The target was mitochondrial translation initiation factor IF-3 from Laurasiatheria.

Target sequence: MVNSPSTKSHCFKLGPTVTKELTFSANIGQHDLDTKSKQIQQWIEKKYKVQITVKKGKNAEEPEKKVDEIFNQILQTMPGTATFSSRPQAVKGGKAVMCILRHLSKKEEIAHRETQGTQKGGPTNKESGNDRESDVLHQ

Starting binder sequence: QFMSRRMRRRMLRILERMEDRVDRRENQVMIRMFNADPPSEEDKMRKMMLQRMLGILYMMIEMLEQ

The predicted pose of the binder on its target:
Amino acid sequence: MVNSPSTKSHCFKLGPTVTKELTFSANIGQHDLDTKSKQIQQWIEKKYKVQITVKKGKNAEEPEKKVDEIFNQILQTMPGTATFSSRPQAVKGGKAVMCILRHLSKKEEIAHRETQGTQKGGPTNKESGNDRESDVLHQ
Amino acid sequence: QFMSRRMRRRMLRILERMEDRVDRRENQVMIRMFNADPPSEEDKMRKMMLQRMLGILYMMIEMLEQ
């Protein structure tokens, strides 16, 4: 029996397995999408999985392309931080598209950092000192 | 510390593969439950079990990475 809010027992429970859910329409405005993206970023930083469901809407031309653009835009706000735990797939008989995002694993973070260093420094050895602005000034 | 560095790396690989497999299974169950409306009691129990397995796996991985 636990005094709920103060105990540290919660620390080793199912933290990384907690899934936050978010649902919105494919017709979402850019400002609202930016707001949702920031919320997703906060959850990913805490190592929650994030289930995102985008409702296609009735009259959208090429709704799947629009949904794919939304998911890509969200992920672009979190380069090197988040990836698909489950890739986008149709749900509810095709009326919506769902994906699940998660934080990169430690191994994946290392691999991403090495790829960034290669791209930033180029394939040749970096003789110029400009690499530091992409590596060192990272918060 | 009771484990060699090579054995620690091997154990980490095994645990990471298990974690990936369990995570994929949980995702499949979550999606099935979302589509079913209402979700079956079997799937509710399966999701709970998979979430507990993931928690244990994350904890073990974190311990070995220290």

Every structure and effect described here comes from computational prediction rather than measurement.

E26K/F34G/D37E made predicted binding much weaker, and the variant could not be placed reliably. In the binder's first helix, E26 had formed a salt bridge with target K49, while F34 lay against target T53, V91, K92 and M98. Reversing that charge and removing that ring could each have been costly. The starting design remained the template.

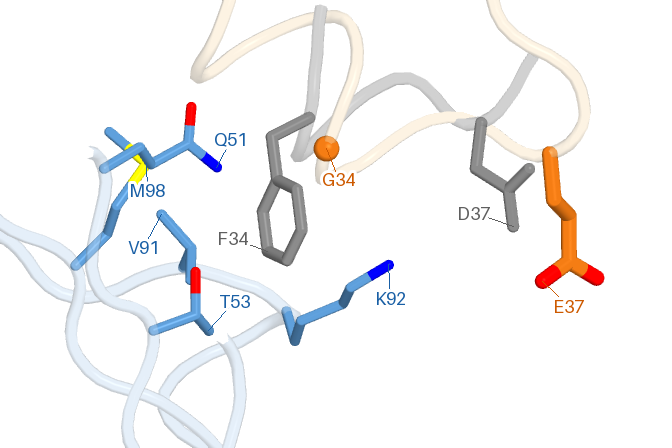
F34G and D37E near target T53, V91, K92 and M98, with old side chains gray, new ones orange and target residues blue. These views use one predicted model apiece and draw its polar contacts as dashes; the description keeps to bonds found in a majority of the models.

N35R/Q51H was predicted to be severely damaging and left the binder's position uncertain. Binder N35 had touched target V91 and hydrogen-bonded to the K92 backbone, and binder Q51, in the second helix, had rested on target T17. A long, cationic arginine may have fitted poorly beside that lysine.

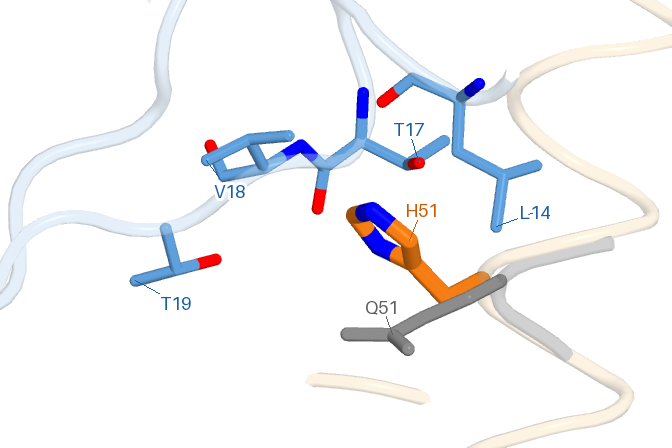
Q51H laid onto the earlier design's pose, with target L14, T17, V18 and T19.

With N27K/L54V, predicted binding fell sharply and no dependable arrangement emerged. Binder N27 had hydrogen-bonded to target K49 and S85 while fitting against S86 and I100. Lysine cannot reproduce an amide's paired donor and acceptor, and might have repelled K49. The shorter valine also put binder L54's contact with target T17 at risk.

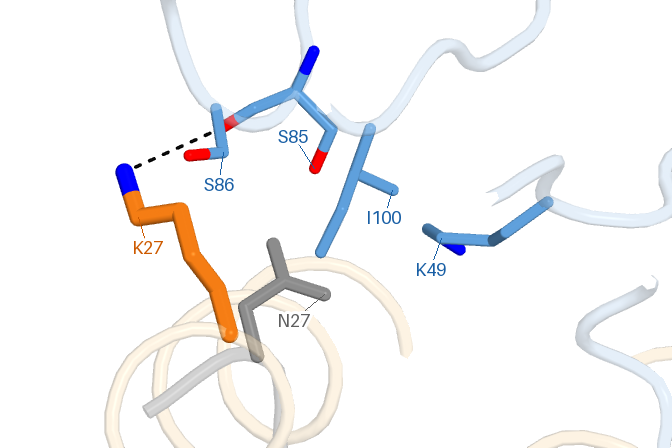
N27K with target K49, S85, S86 and I100.

E16Y/E26H/M30I gave stronger predicted binding and became the template. As the binder shifted, Y16 settled against target K107, which the glutamate had only grazed. H26 replaced the salt bridge to target K49 with a hydrogen bond and packing, and residue 30 moved from target T19 to I100. Rings lying along lysine side chains and a new hydrophobic pairing may all have contributed.

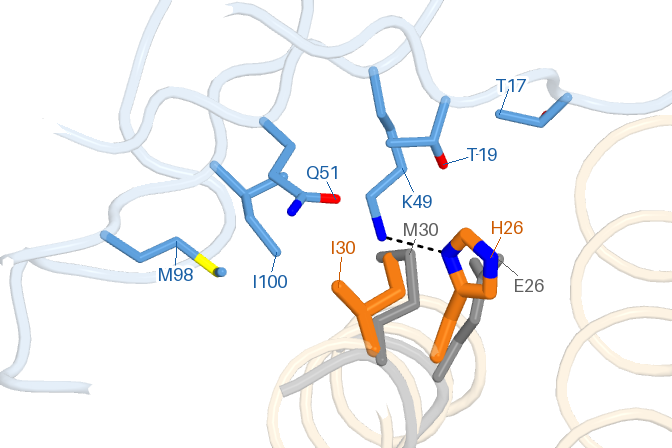
M30I and E26H with target T19, K49, Q51 and I100.

Predicted binding was weaker for Y16H/D23E/Q51R. Binder H16 no longer held target K107. Binder D23 had bridged target K49 and R102, whereas the longer glutamate kept R102 and a hydrogen bond to S85 but lost K49. In the altered pose H26 also stopped packing against K49, and R51's contact with target T17 apparently did not compensate.

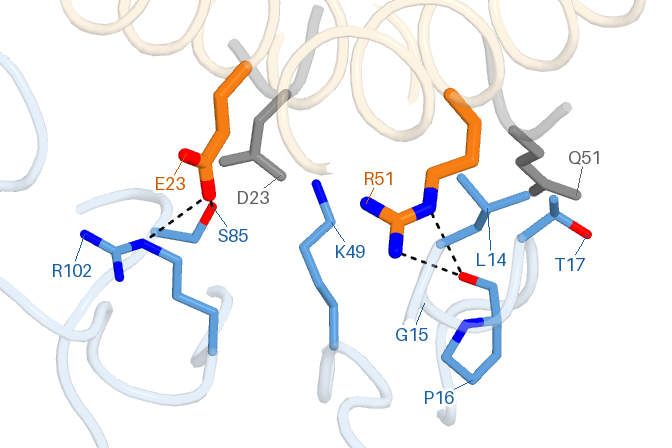
D23E and Q51R with target T17, K49, S85 and R102.

H26E/F34Y was predicted to be damaging. The binder moved, but Y34 retained the phenylalanine's contacts, while E26 restored the salt bridge to target K49 at the expense of histidine's packing. This hinted that covering the lysine was worth more than pairing with its charge.

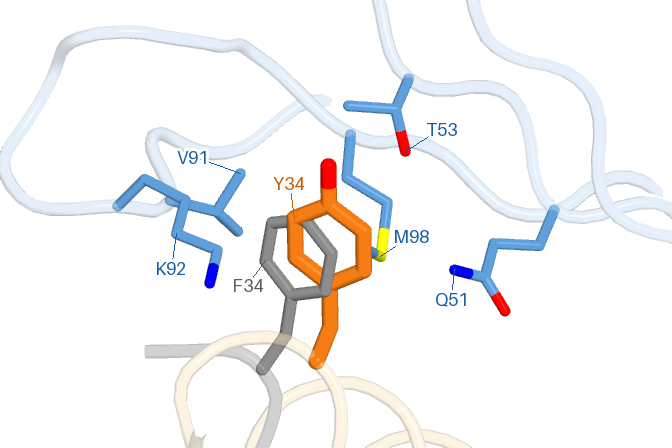
F34Y with target T53, V91, K92 and M98.

I30Q/Q51F/E65L greatly weakened predicted binding. Binder Q30 traded hydrophobic contact with target I100 for a hydrogen bond to target Q51. The binder repositioned, bringing F51 and L54 onto target P16 and I31 onto target M98, but residue 65 left target K106 and H26 lost its packing on target K49. The rearrangement made the cause hard to assign.

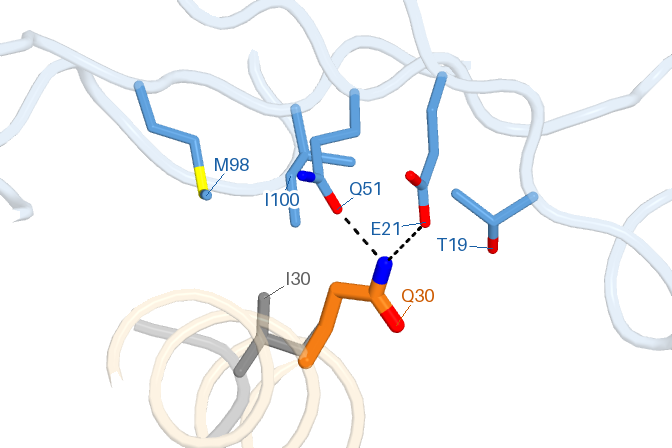
I30Q with target T19, Q51, M98 and I100.

For I30D/F34D, predicted binding was far weaker, with no trustworthy placement. Both binder residues had covered nonpolar groups on the target's strands, including I100, V91 and M98. Short carboxylates are costly to remove from water and probably offered that surface little.

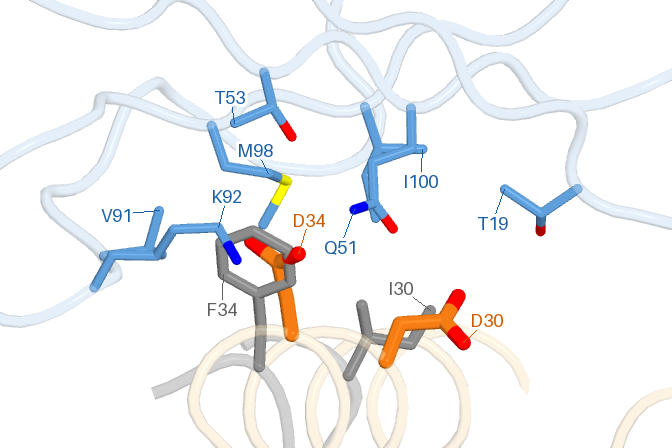
F34D and I30D with target T53, V91, M98 and I100.

D23K/R52E was also predicted to be highly damaging, leaving the complex poorly defined. Binder R52 had no persistent target contact, so the likelier cause was placing a positive charge where D23 had paired with target K49 and R102.

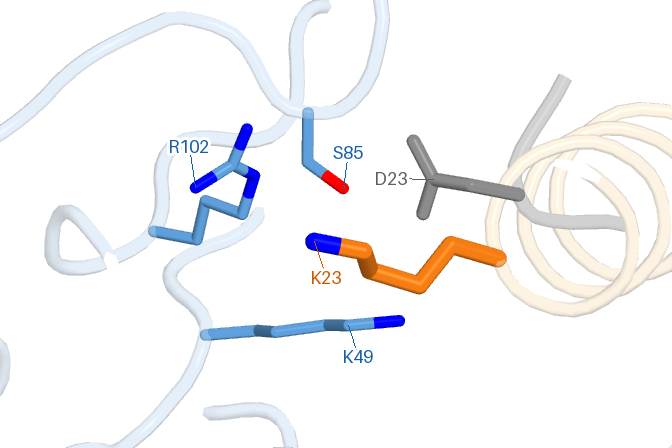
D23K with target K49, S85 and R102.

F34Y/Y58E was predicted to be advantageous and became the new template. Binder Y34 again preserved the ring's packing and the backbone hydrogen bond to target K92. Y58 had only brushed target K47 and K49, and E58 made no lasting contact in the adjusted pose. These contacts did not explain the gain, though it cast further suspicion on H26E in the earlier F34Y variant.

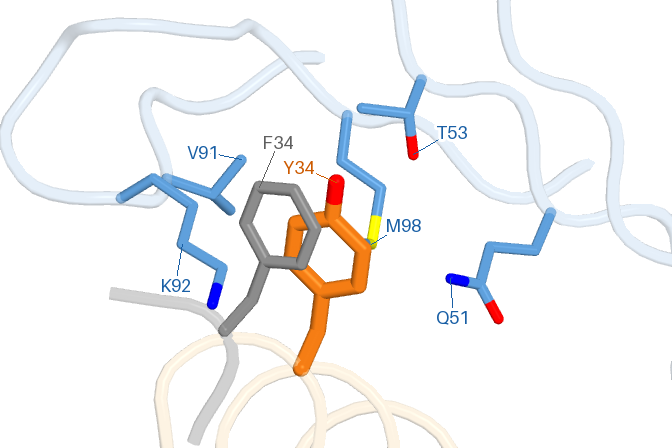
F34Y with target Q51, T53, V91, K92 and M98.

Predicted binding dropped steeply with Y16M/N27W/I31R, which could not be positioned with confidence. The substitutions removed the binder's ring from target K106 and K107, its amide from target K49 and S85, and its isoleucine from target Q89. Tryptophan was plausibly too bulky for the close polar site that N27 had occupied.

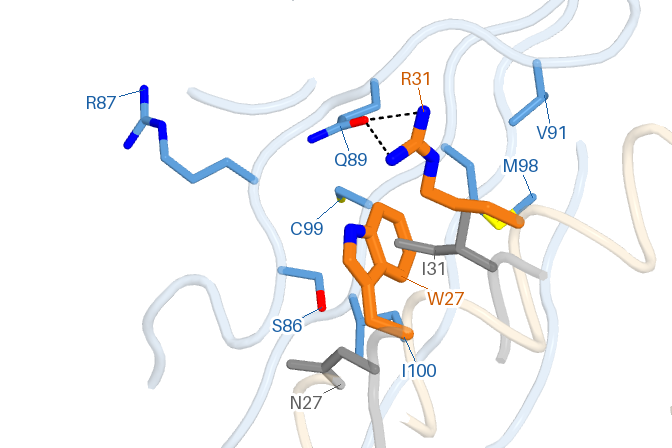
N27W and I31R with target S86, Q89, V91, M98 and I100.

D23L/H26N produced much weaker predicted binding and no convincing complex. Binder L23 could neither pair with target K49 and R102 nor hydrogen-bond to S85 through its side chain, and N26 offered less surface than histidine. Both of these binder positions had engaged K49, so the losses may have compounded.

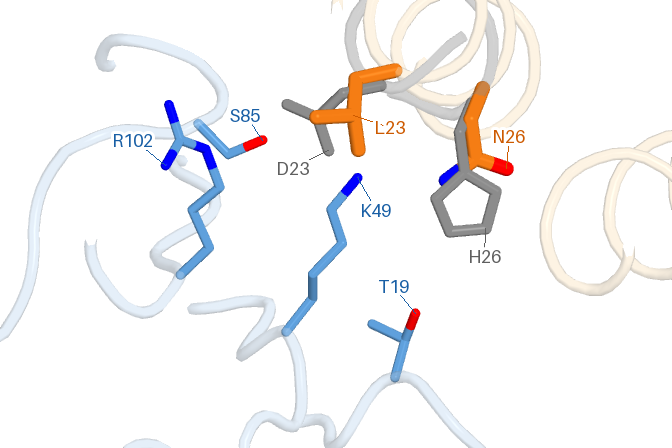
D23L and H26N laid onto the earlier design's pose, with target K49, S85 and R102.

R52M/E65L strengthened predicted binding and was carried forward as the template. Binder M52 lost the arginine's faint contact with target K13. At the end of the second helix, L65 packed against target K106, joined by binder I61 and E62, while D23 regained a backbone hydrogen bond to target K49. Enclosing K106's aliphatic stem may have helped, although E65L had not achieved this alongside I30Q/Q51F.

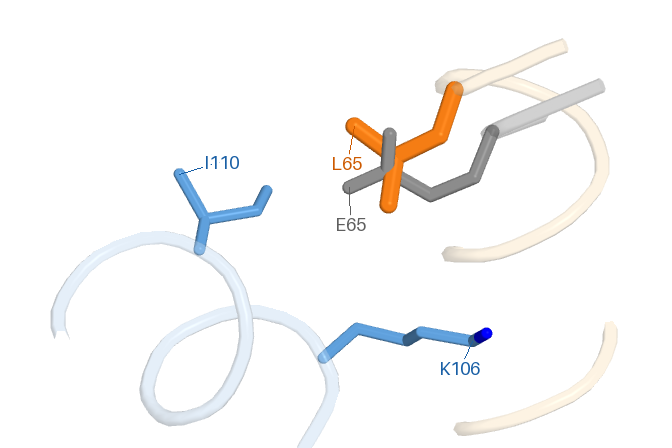
E65L with target K106 and I110.

E62A/L65S was predicted to be damaging. Neither small binder side chain stayed on target K106, so E62's salt bridge and the packing of both residues disappeared, and I61 came away too. This supported a role for the cluster around that lysine.

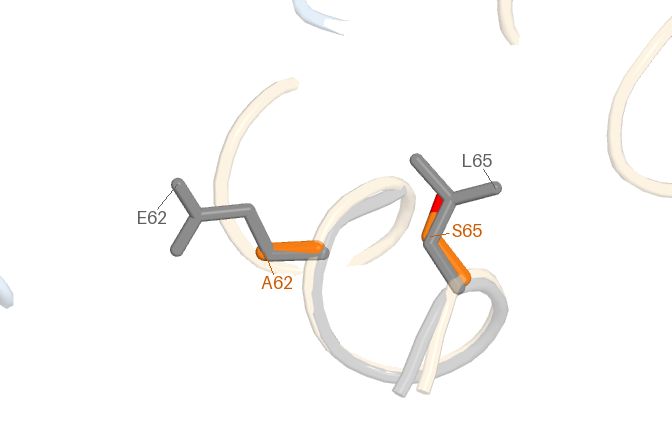
E62A and L65S, with the old binder laid onto the new pose and no target residue close enough to be drawn.

Y34W/A36E led to weaker predicted binding. Binder W34 kept the tyrosine's partners, and loop residue 36 had no regular target contact before or after. Binder I30 lost touch with target Q51, perhaps because the larger ring nudged the helix, but the contacts offered little further explanation.

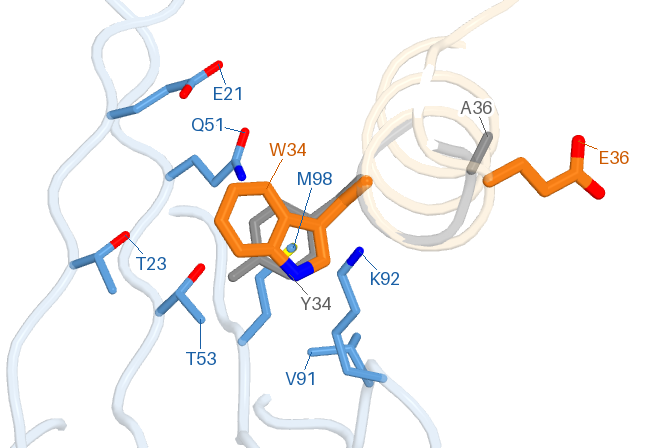
Y34W and A36E, with the old binder laid onto the new pose, near target T53, V91, K92 and M98.

With I31N/N35E/L65F, predicted binding was far weaker. Binder residue 31 moved from target Q89 to M98, E35 kept the asparagine's contacts with target V91 and K92, and F65 reached target I110 as well as K106. A polar amide against methionine may have been unfavorable, but the contacts hardly accounted for so large a loss.

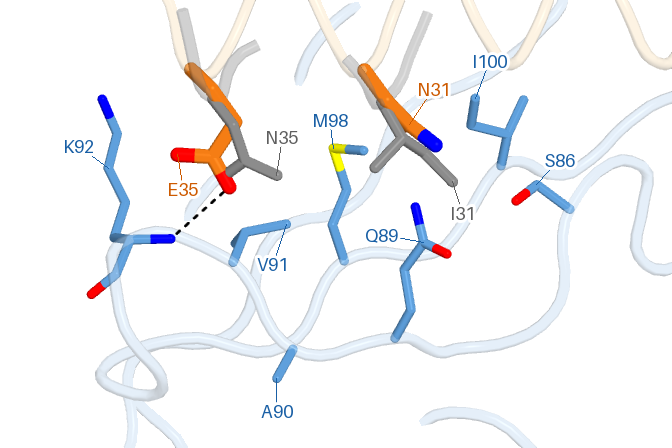
I31N and N35E with target Q89, V91, K92 and M98.

Y16W/E19D was predicted to weaken binding. Binder W16 still lay on target K107, while the shorter D19 gave up a marginal contact with target S105. Binder E62 also lost its salt bridge to target K106, suggesting a disturbance of the neighboring cluster.

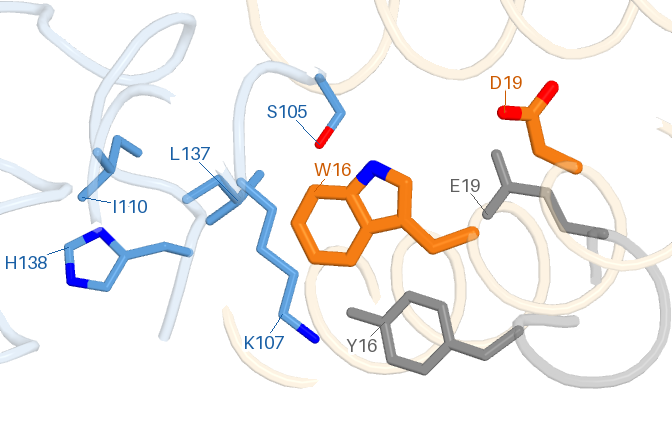
Y16W and E19D with target S105, K107 and I110.

Q51R/L65F was predicted to be tolerated, and the template stayed unchanged. Binder R51 left target V18, packed against P16 and T17, and hydrogen-bonded to the P16 and K47 backbones. F65 again touched target K106 and I110. These gains may have been offset as E62 released K106 and D23 lost its backbone bond to target K49. The result also pointed toward I31N or N35E in the earlier L65F variant.

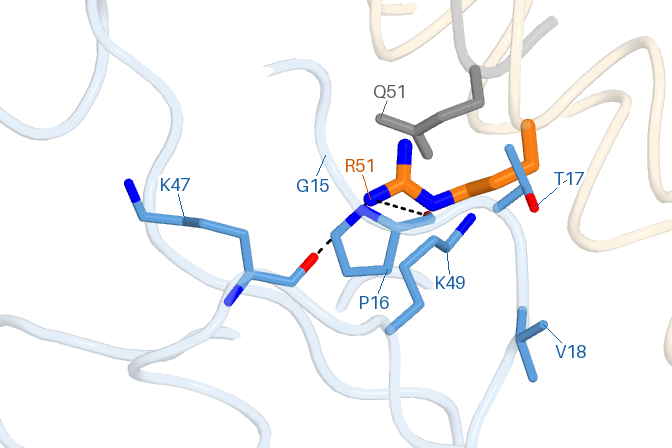
Q51R with target P16, T17, V18 and K47.

Y16R/I30M left predicted binding about the same and was not adopted. Binder R16 packed against target K107 despite their like charges, and M30 added target T19 to the isoleucine's contacts with target Q51 and I100. New contacts with target F12, P16 and T17 seemingly balanced the loss of D23's salt bridge to target R102, its backbone bond to K49, and I61's packing on K106.

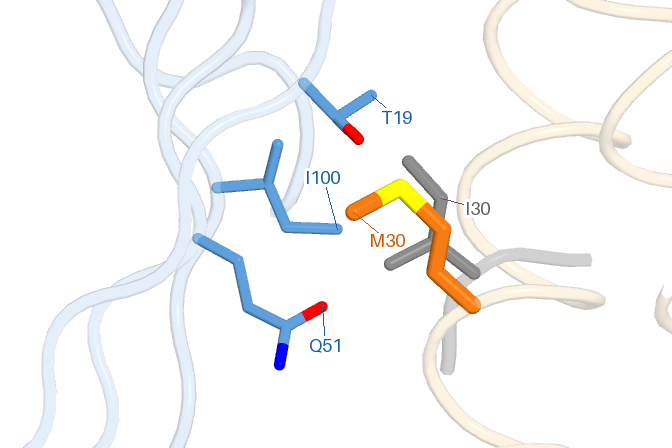
I30M with target T19, Q51 and I100.

The best design was therefore the template carrying E16Y/E26H/M30I/F34Y/R52M/Y58E/E65L. Its interface was confidently modelled, and its predicted binding was much stronger than that of the starting design.

Final binder sequence: QFMSRRMRRRMLRILYRMEDRVDRRHNQVIIRMYNADPPSEEDKMRKMMLQMMLGILEMMIEMLLQ

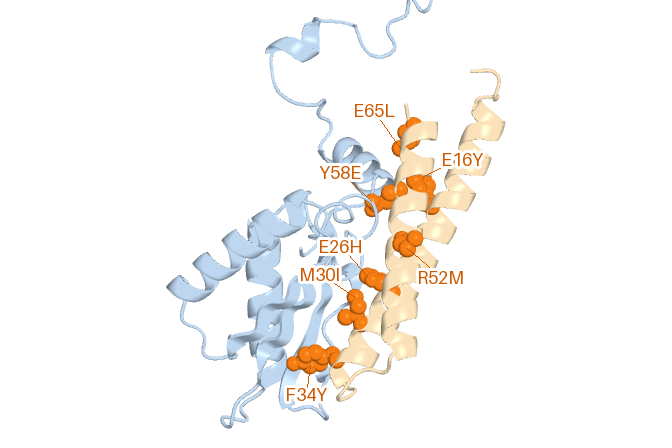
The final complex, with the target pale blue, the binder pale orange and side chains that differ from the start as orange spheres.

Since substitutions always came in groups, individual preferences remained inferences. The predictions favored a first helix with a precise polar center: binder D23 between target K49 and R102, N27 hydrogen-bonding to K49 and S85, and H26 covering K49. Farther along, they favored isoleucine or methionine at binder position 30 against target I100, isoleucine at 31 against Q89, phenylalanine or tyrosine at 34 over V91 and M98, and asparagine at 35 by the K92 backbone.

They also favored packing along the target's helical lysines, with binder Y16, or possibly arginine, on K107, and I61, E62 and a large hydrophobic residue at 65 around K106. The features to avoid, judging by weaker predicted binding, were lysine at binder positions 23, 26 or 27, loss of the short acid at 23, polar residues at 30 or 31, glycine or aspartate at 34, tryptophan at 16, 27 or 34, and small side chains at 62 and 65.